Researcher: An aspartate juts from a helix of RutC, a bacterial aminoacrylate peracid reductase, beside a proline-containing loop. That helix and loop form the site for our nanobody.

The target is: MPKEYINPPGLSKSGYYTRILSITRPSKLIYIAGQVPSDENGKPVHVGDIRSQFIAVLDALTVQLQAAGATWDDVVFRRAYAVDVPAFVEHCVRDETFPAPWSREHPSPSTLIGVTALANPSFLIELEIAAVIGD

The starting nanobody is: EVQLVESGGGLVQPGGSLTLSCAASGSSISNSFLAWYRQAPGKKRELVAGISRTGRTGYMDSVKGRFTISRDNAKNSVYLQMNSLRAEDTAVYYCTALVFTTYGKGTKEYWGQGTLVTVSS

The two are predicted to dock like this:
Amino acid sequence: MPKEYINPPGLSKSGYYTRILSITRPSKLIYIAGQVPSDENGKPVHVGDIRSQFIAVLDALTVQLQAAGATWDDVVFRRAYAVDVPAFVEHCVRDETFPAPWSREHPSPSTLIGVTALANPSFLIELEIAAVIGD
Amino acid sequence: EVQLVESGGGLVQPGGSLTLSCAASGSSISNSFLAWYRQAPGKKRELVAGISRTGRTGYMDSVKGRFTISRDNAKNSVYLQMNSLRAEDTAVYYCTALVFTTYGKGTKEYWGQGTLVTVSS
Repeated sequence: MPKEYINPPGLSKSGYYTRILSITRPSKLIYIAGQVPSDENGKPVHVGDIRSQFIAVLDALTVQLQAAGATWDDVVFRRAYAVDVPAFVEHCVRDETFPAPWSREHPSPSTLIGVTALANPSFLIELEIAAVIGD
Repeated sequence: EVQLVESGGGLVQPGGSLTLSCAASGSSISNSFLAWYRQAPGKKRELVAGISRTGRTGYMDSVKGRFTISRDNAKNSVYLQMNSLRAEDTAVYYCTALVFTTYGKGTKEYWGQGTLVTVSS
């Protein structure tokens, strides 16, 4: 399964995403529902704390990747929905001490969208991902 | 770097219990997703149980209600309590740590050498 990470010339580069990821002959496509910072009963956790909320979201996604037989290296797209984009960027993106599961070498394409609210007003962040596995 | 050493495997009768332990050294596991995998002869390795950095757990369907994963960050250890064991649970069990790193380095995955669990009448 060839993967091509492409940042065309004349466009800015970032360590947070690659502009284009081209995948040829995938074996398995995995779509994981957007995760919110809730406990096993659906109640919000870490209310008011975007950094801790995003860690909880990433932990939930790790469980689901493992259940699907995938790793974070198999993630091919990320879409983040944040109530306060500047706060998310400051604490979860530009803070190099944030323990993100993706590397700067081959980050997936990503979209970050500011929203008025998520399904519960205590959720500050939601992340959805797609993964692809080859044979 | 993290080194993982499993213990607690052995021979047990169906319906019996075992506790597997995994001691980590080299670095703290507090920033790690921890898991137990197993591999029976001729089978693919499979995820048995996982526990997040904050204690959130998940289990494969066939062990749900029988197995309990726990972590003790102060002892740098992870455990698997296995109750109501069945012949199908016979496998080599591996402790794993998925370390969430900083400075854009992604995750690092570490594996123990495994401990054999045999369930036989």

Modeller: Numbering is sequential along each chain, without an antibody scheme. The structures and binding effects may be plausible, but all are computed rather than measured.

Researcher: In the binder's CDR3, F100 rests against target P99 and P101. What does F100I do?

Modeller: Predicted binding is weaker, and the design cannot be placed reliably on the target. A flat ring may suit those prolines better than branched isoleucine.

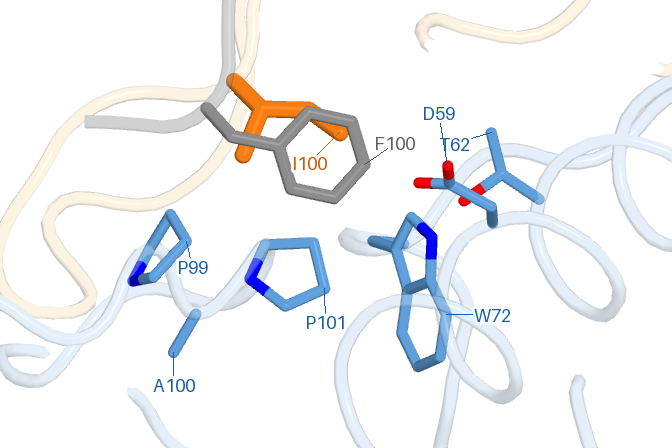
F100I near target P99 and P101, with the old side chain gray, the new one orange and target residues blue. Throughout, dashed lines are the polar contacts of just the one model drawn; some don't hold up in repeat predictions, and the text doesn't count them.

Researcher: Binder Y103 leans on target E96, and their backbones hydrogen-bond. What about Y103F?

Modeller: It is expected to hurt. No dependable pose emerges, so the contacts cannot explain the cost of removing the hydroxyl.

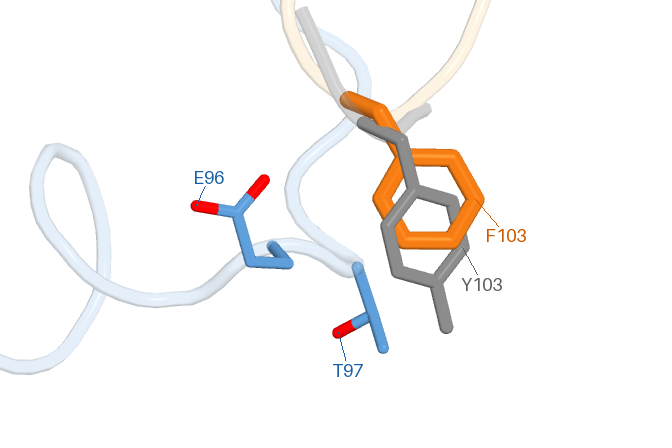
Y103F beside target E96 and T97.

Researcher: G58, in CDR2, has no steady target contact. How does G58L fare?

Modeller: It comes out far ahead in the prediction and becomes the baseline. Leucine meets target Q66 and A67, while hydrogen bonds appear from binder Y37 to Q66 and binder T54 to target D59. Filling a gap probably settles the nanobody against the helix.

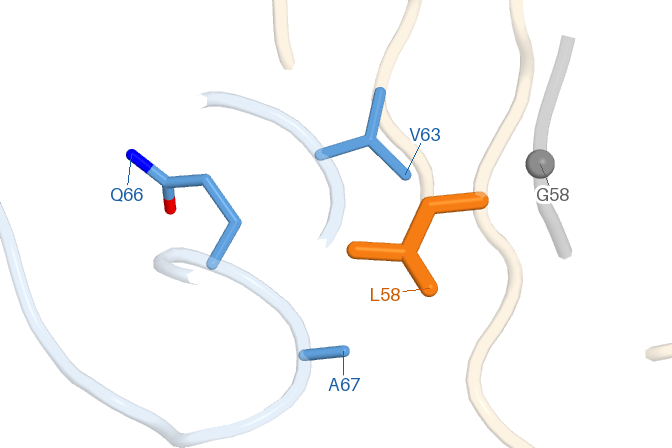
G58L with target V63, Q66 and A67.

Researcher: T54 now hydrogen-bonds to D59 through both backbone and side chain. And T54N?

Modeller: Predicted binding is essentially unchanged, so threonine stays. Asparagine only grazes D59 and some packing elsewhere disappears, perhaps offset by a new hydrogen bond from binder R56 to the backbone of target D39.

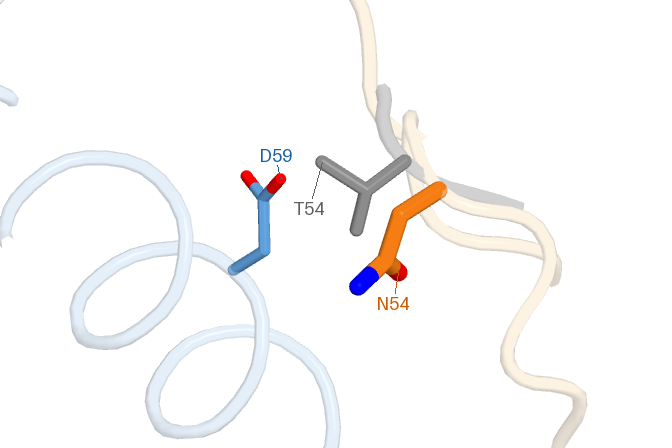
T54N next to target D59.

Researcher: R56, in CDR2, hydrogen-bonds to the backbone of target S38 and lies against A60 and V63. What follows from R56I?

Modeller: Predicted binding is improved, and this design is the new baseline. Isoleucine gives up the hydrogen bond but still covers A60 and V63, a nonpolar patch that likely prefers a compact, uncharged partner.

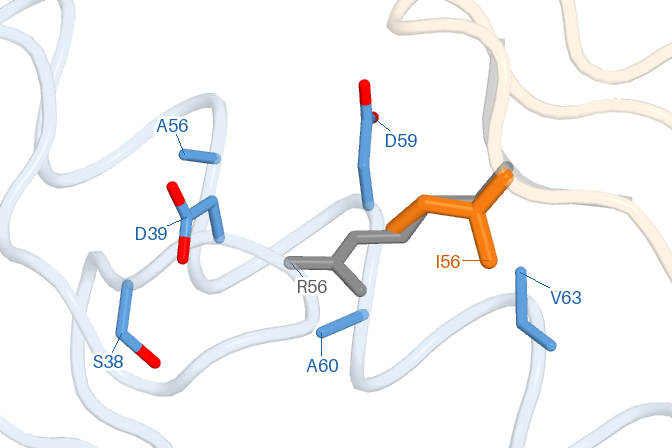
R56I with target S38, A60 and V63.

Researcher: In this baseline, binder F100 touches target T62 and P101. What about F100S?

Modeller: Predicted binding is reduced. Serine touches P99 instead, and although binder T107 gains hydrogen bonds to P101, it stops packing there, and T54 loses its backbone bond to D59. Serine is probably too small to span helix and loop.

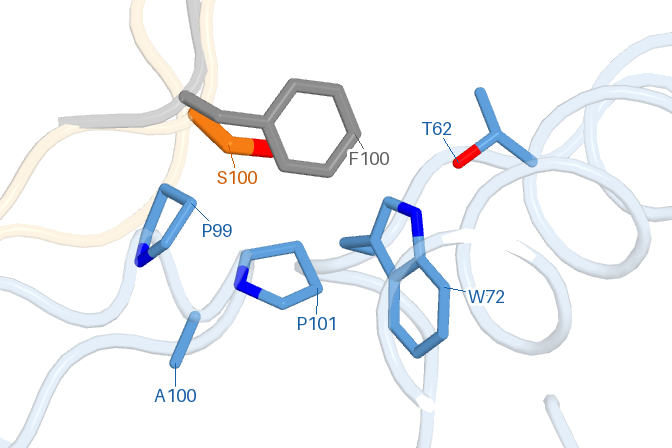
F100S among target T62, P99 and P101.

Researcher: F33, in CDR1, covers target T62, V63 and Q66. What if it changes along with F100, the partner of T62 and P101, in F33S/F100W?

Modeller: That design falls far behind in the prediction. Tryptophan reaches T62, P99 and P101, but serine scarcely meets T62, and Y37 loses its bond to Q66. Uncovering the helix may be responsible, though neither substitution is isolated.

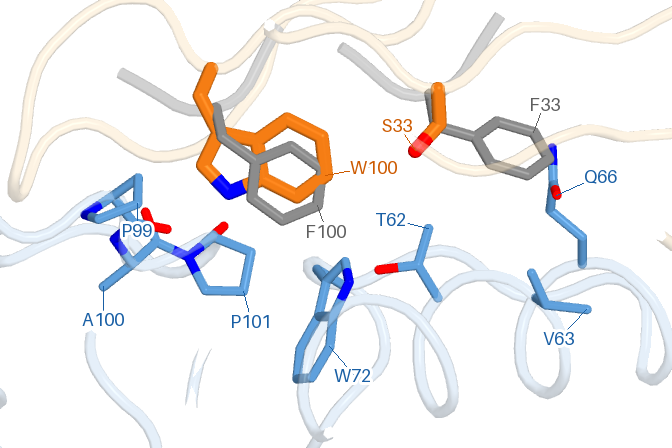
F33S/F100W with target T62, V63, Q66, P99 and P101.

Researcher: Binder T107 shares P101 with F100, which also touches T62. How does F100M/T107V do?

Modeller: Predicted binding is much weaker. Methionine contacts the target's L58, P99 and P101, and valine its W72 and P101. Those contacts do not explain the drop, and either substitution could contribute.

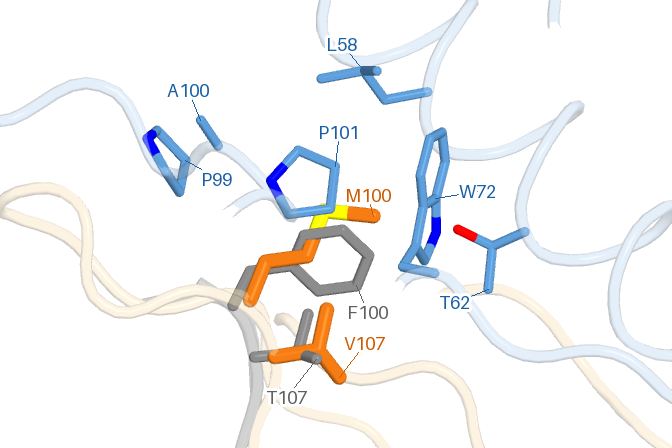
F100M/T107V near target L58, W72, P99 and P101.

Researcher: What about F33Q/I56F? Binder F33 sits on T62, V63 and Q66, and I56 on A60 and V63.

Modeller: The pair is expected to hurt. Glutamine keeps T62 and V63 and hydrogen-bonds to Q66, while the new phenylalanine trades A60 for target E40. A polar group may replace the ring at 33 poorly, or a ring may fit badly at 56.

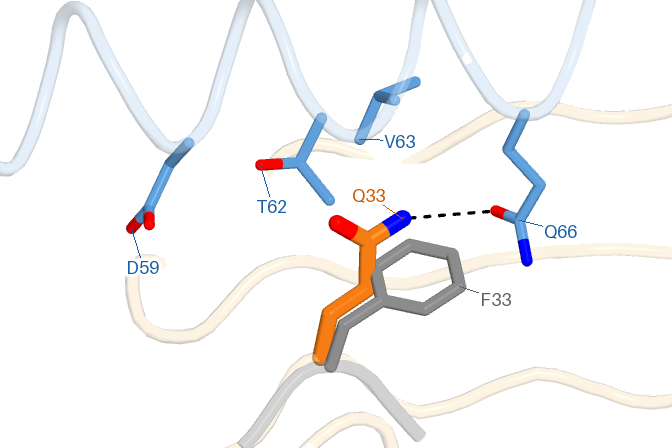
F33Q facing target T62, V63 and Q66.

Researcher: T101, in CDR3, only skims target F98, P99 and A100. Does T101L matter?

Modeller: Predicted binding is about the same, and the baseline stands. Leucine skims the same residues, suggesting that this side chain lies mostly outside the interface.

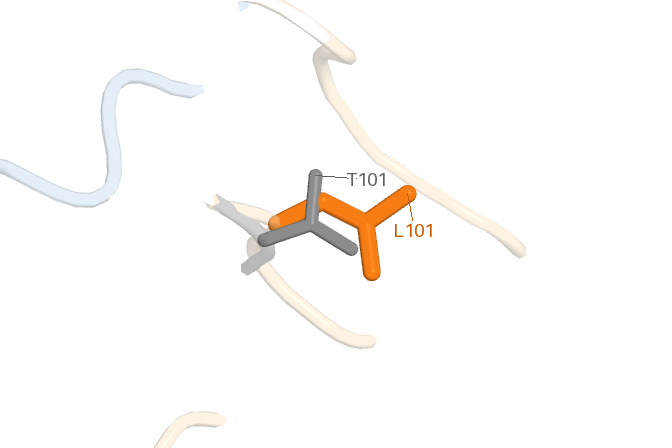
T101L, with no target residue close enough to draw.

Researcher: The binder's L58 rests on target Q66 and A67. What does L58W do?

Modeller: It comes out behind in the prediction. Tryptophan contacts V63 and A67, and the hydrogen bonds from Y37 to Q66 and T54 to D59 vanish. Its bulk probably disturbs the fit that leucine allows.

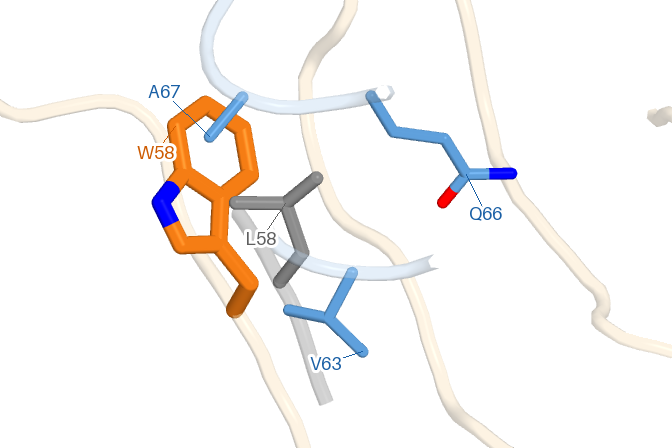
L58W against target V63, Q66 and A67.

Researcher: Binder G104 pairs backbones with target R104, while F33 covers T62, V63 and Q66. And F33R/G104Q?

Modeller: Predicted binding is greatly reduced, with no trustworthy placement of the nanobody. Burying a charge against the helix could be costly, as could losing glycine's flexibility, but the effects cannot be separated.

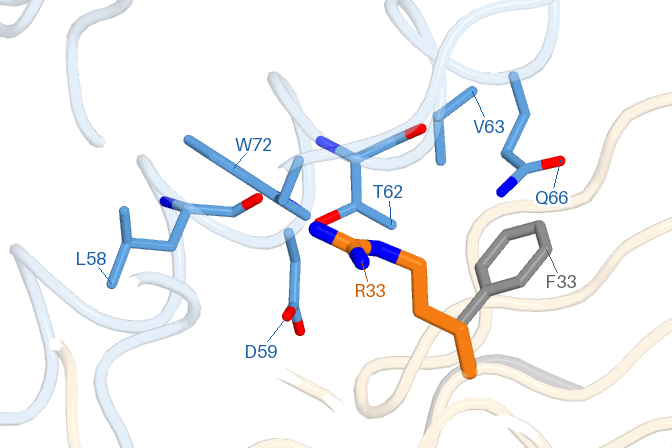
F33R laid onto the earlier design's pose, near target T62, V63 and Q66.

Researcher: Y103R/G104R changes the tyrosine lying on target E96 and the glycine beside target R104, both bonded through the backbone. What happens?

Modeller: Predicted binding is roughly unchanged, so neither is kept. Both backbone bonds survive. The binder's new R104 hydrogen-bonds to the backbone of target G15 and touches target Y16 and R104, while binder G106 pairs backbones with target W102. Repulsion from the target's arginine and lost packing at E96 may cancel those gains.

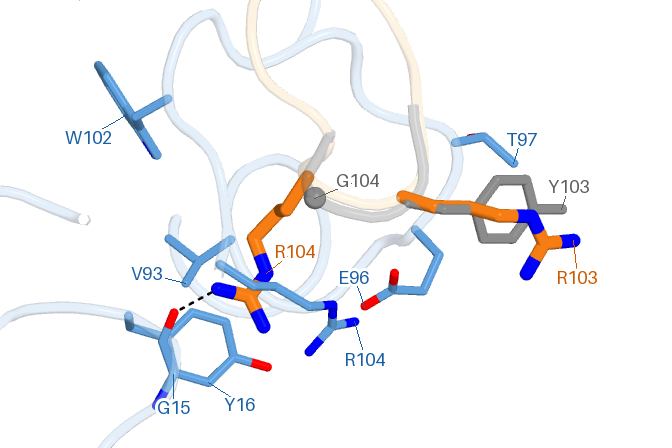
Y103R/G104R with target G15, Y16, E96, W102 and R104.

Researcher: Binder T107 sits against target P101. How about T107S?

Modeller: It is expected to hurt, even though serine keeps that contact and adds hydrogen bonds to the proline's backbone. Threonine's methyl group may supply packing or loop shape that those bonds cannot replace.

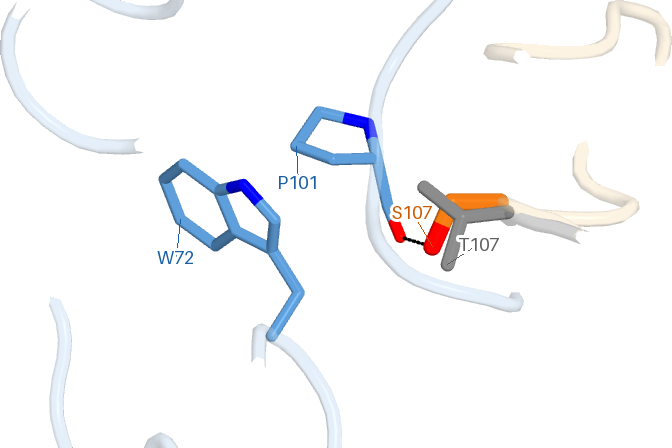
T107S beside target W72 and P101.

Researcher: R53, in CDR2, lies against target D59 in a salt bridge, and T101 brushes F98, P99 and A100. What does R53W/T101L give?

Modeller: Predicted binding is stronger, and both substitutions are kept. Tryptophan covers target I55 and D59 and bonds to D59 through its backbone, while binder S52 switches from packing to hydrogen bonding there. Since T101L alone is neutral, R53W probably supplies the gain, with its broad ring outweighing the lost salt bridge.

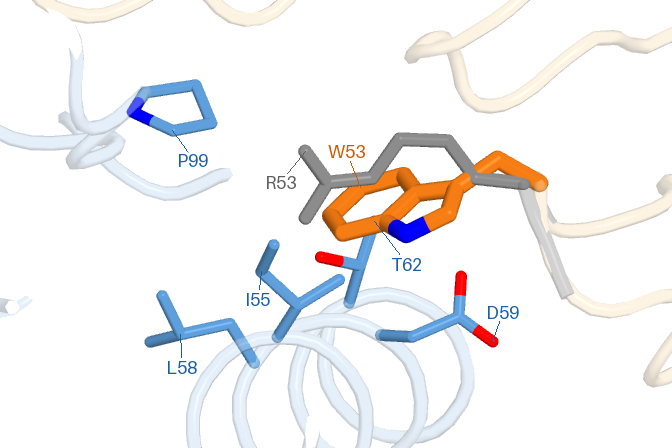
R53W near target I55 and D59.

Researcher: Which design is best overall?

Modeller: The one carrying R53W/R56I/G58L/T101L, far ahead of the start in the prediction: EVQLVESGGGLVQPGGSLTLSCAASGSSISNSFLAWYRQAPGKKRELVAGISWTGITLYMDSVKGRFTISRDNAKNSVYLQMNSLRAEDTAVYYCTALVFLTYGKGTKEYWGQGTLVTVSS

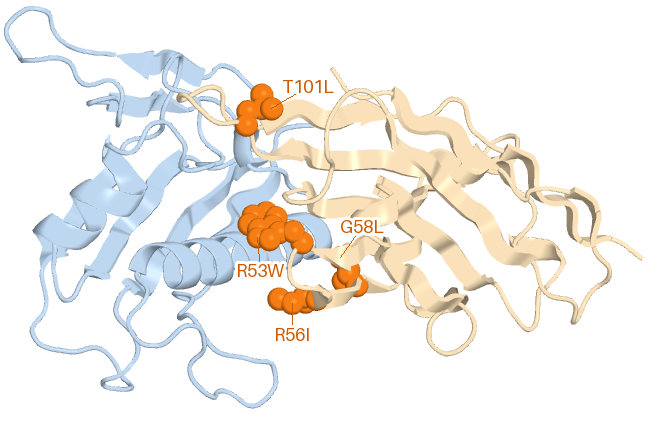
The whole final complex, with the target pale blue, the binder pale orange and side chains that differ from the start as orange spheres.

Researcher: So what does this target want from a binder?

Modeller: Along the helix, the predictions favor well-sized hydrophobic side chains: tryptophan at binder position 53 over target I55, isoleucine at 56 over A60 and V63, leucine at 58 against Q66 and A67, and probably phenylalanine at 33, though it never changes alone. Around these, binder S52 and T54 hydrogen-bond to the aspartate, D59, and framework Y37 to Q66.

Along the loop, they favor phenylalanine at 100 and threonine at 107 against the prolines, with backbone bonds from binder Y103 and G104 to target E96 and R104. Position 101 accepts threonine or leucine.

They disfavor glycine or tryptophan at 58, isoleucine or serine at 100, phenylalanine at 103 and serine at 107. Extra hydrogen bonds alone do not assure stronger predicted binding here, and close nonpolar fit appears to matter more.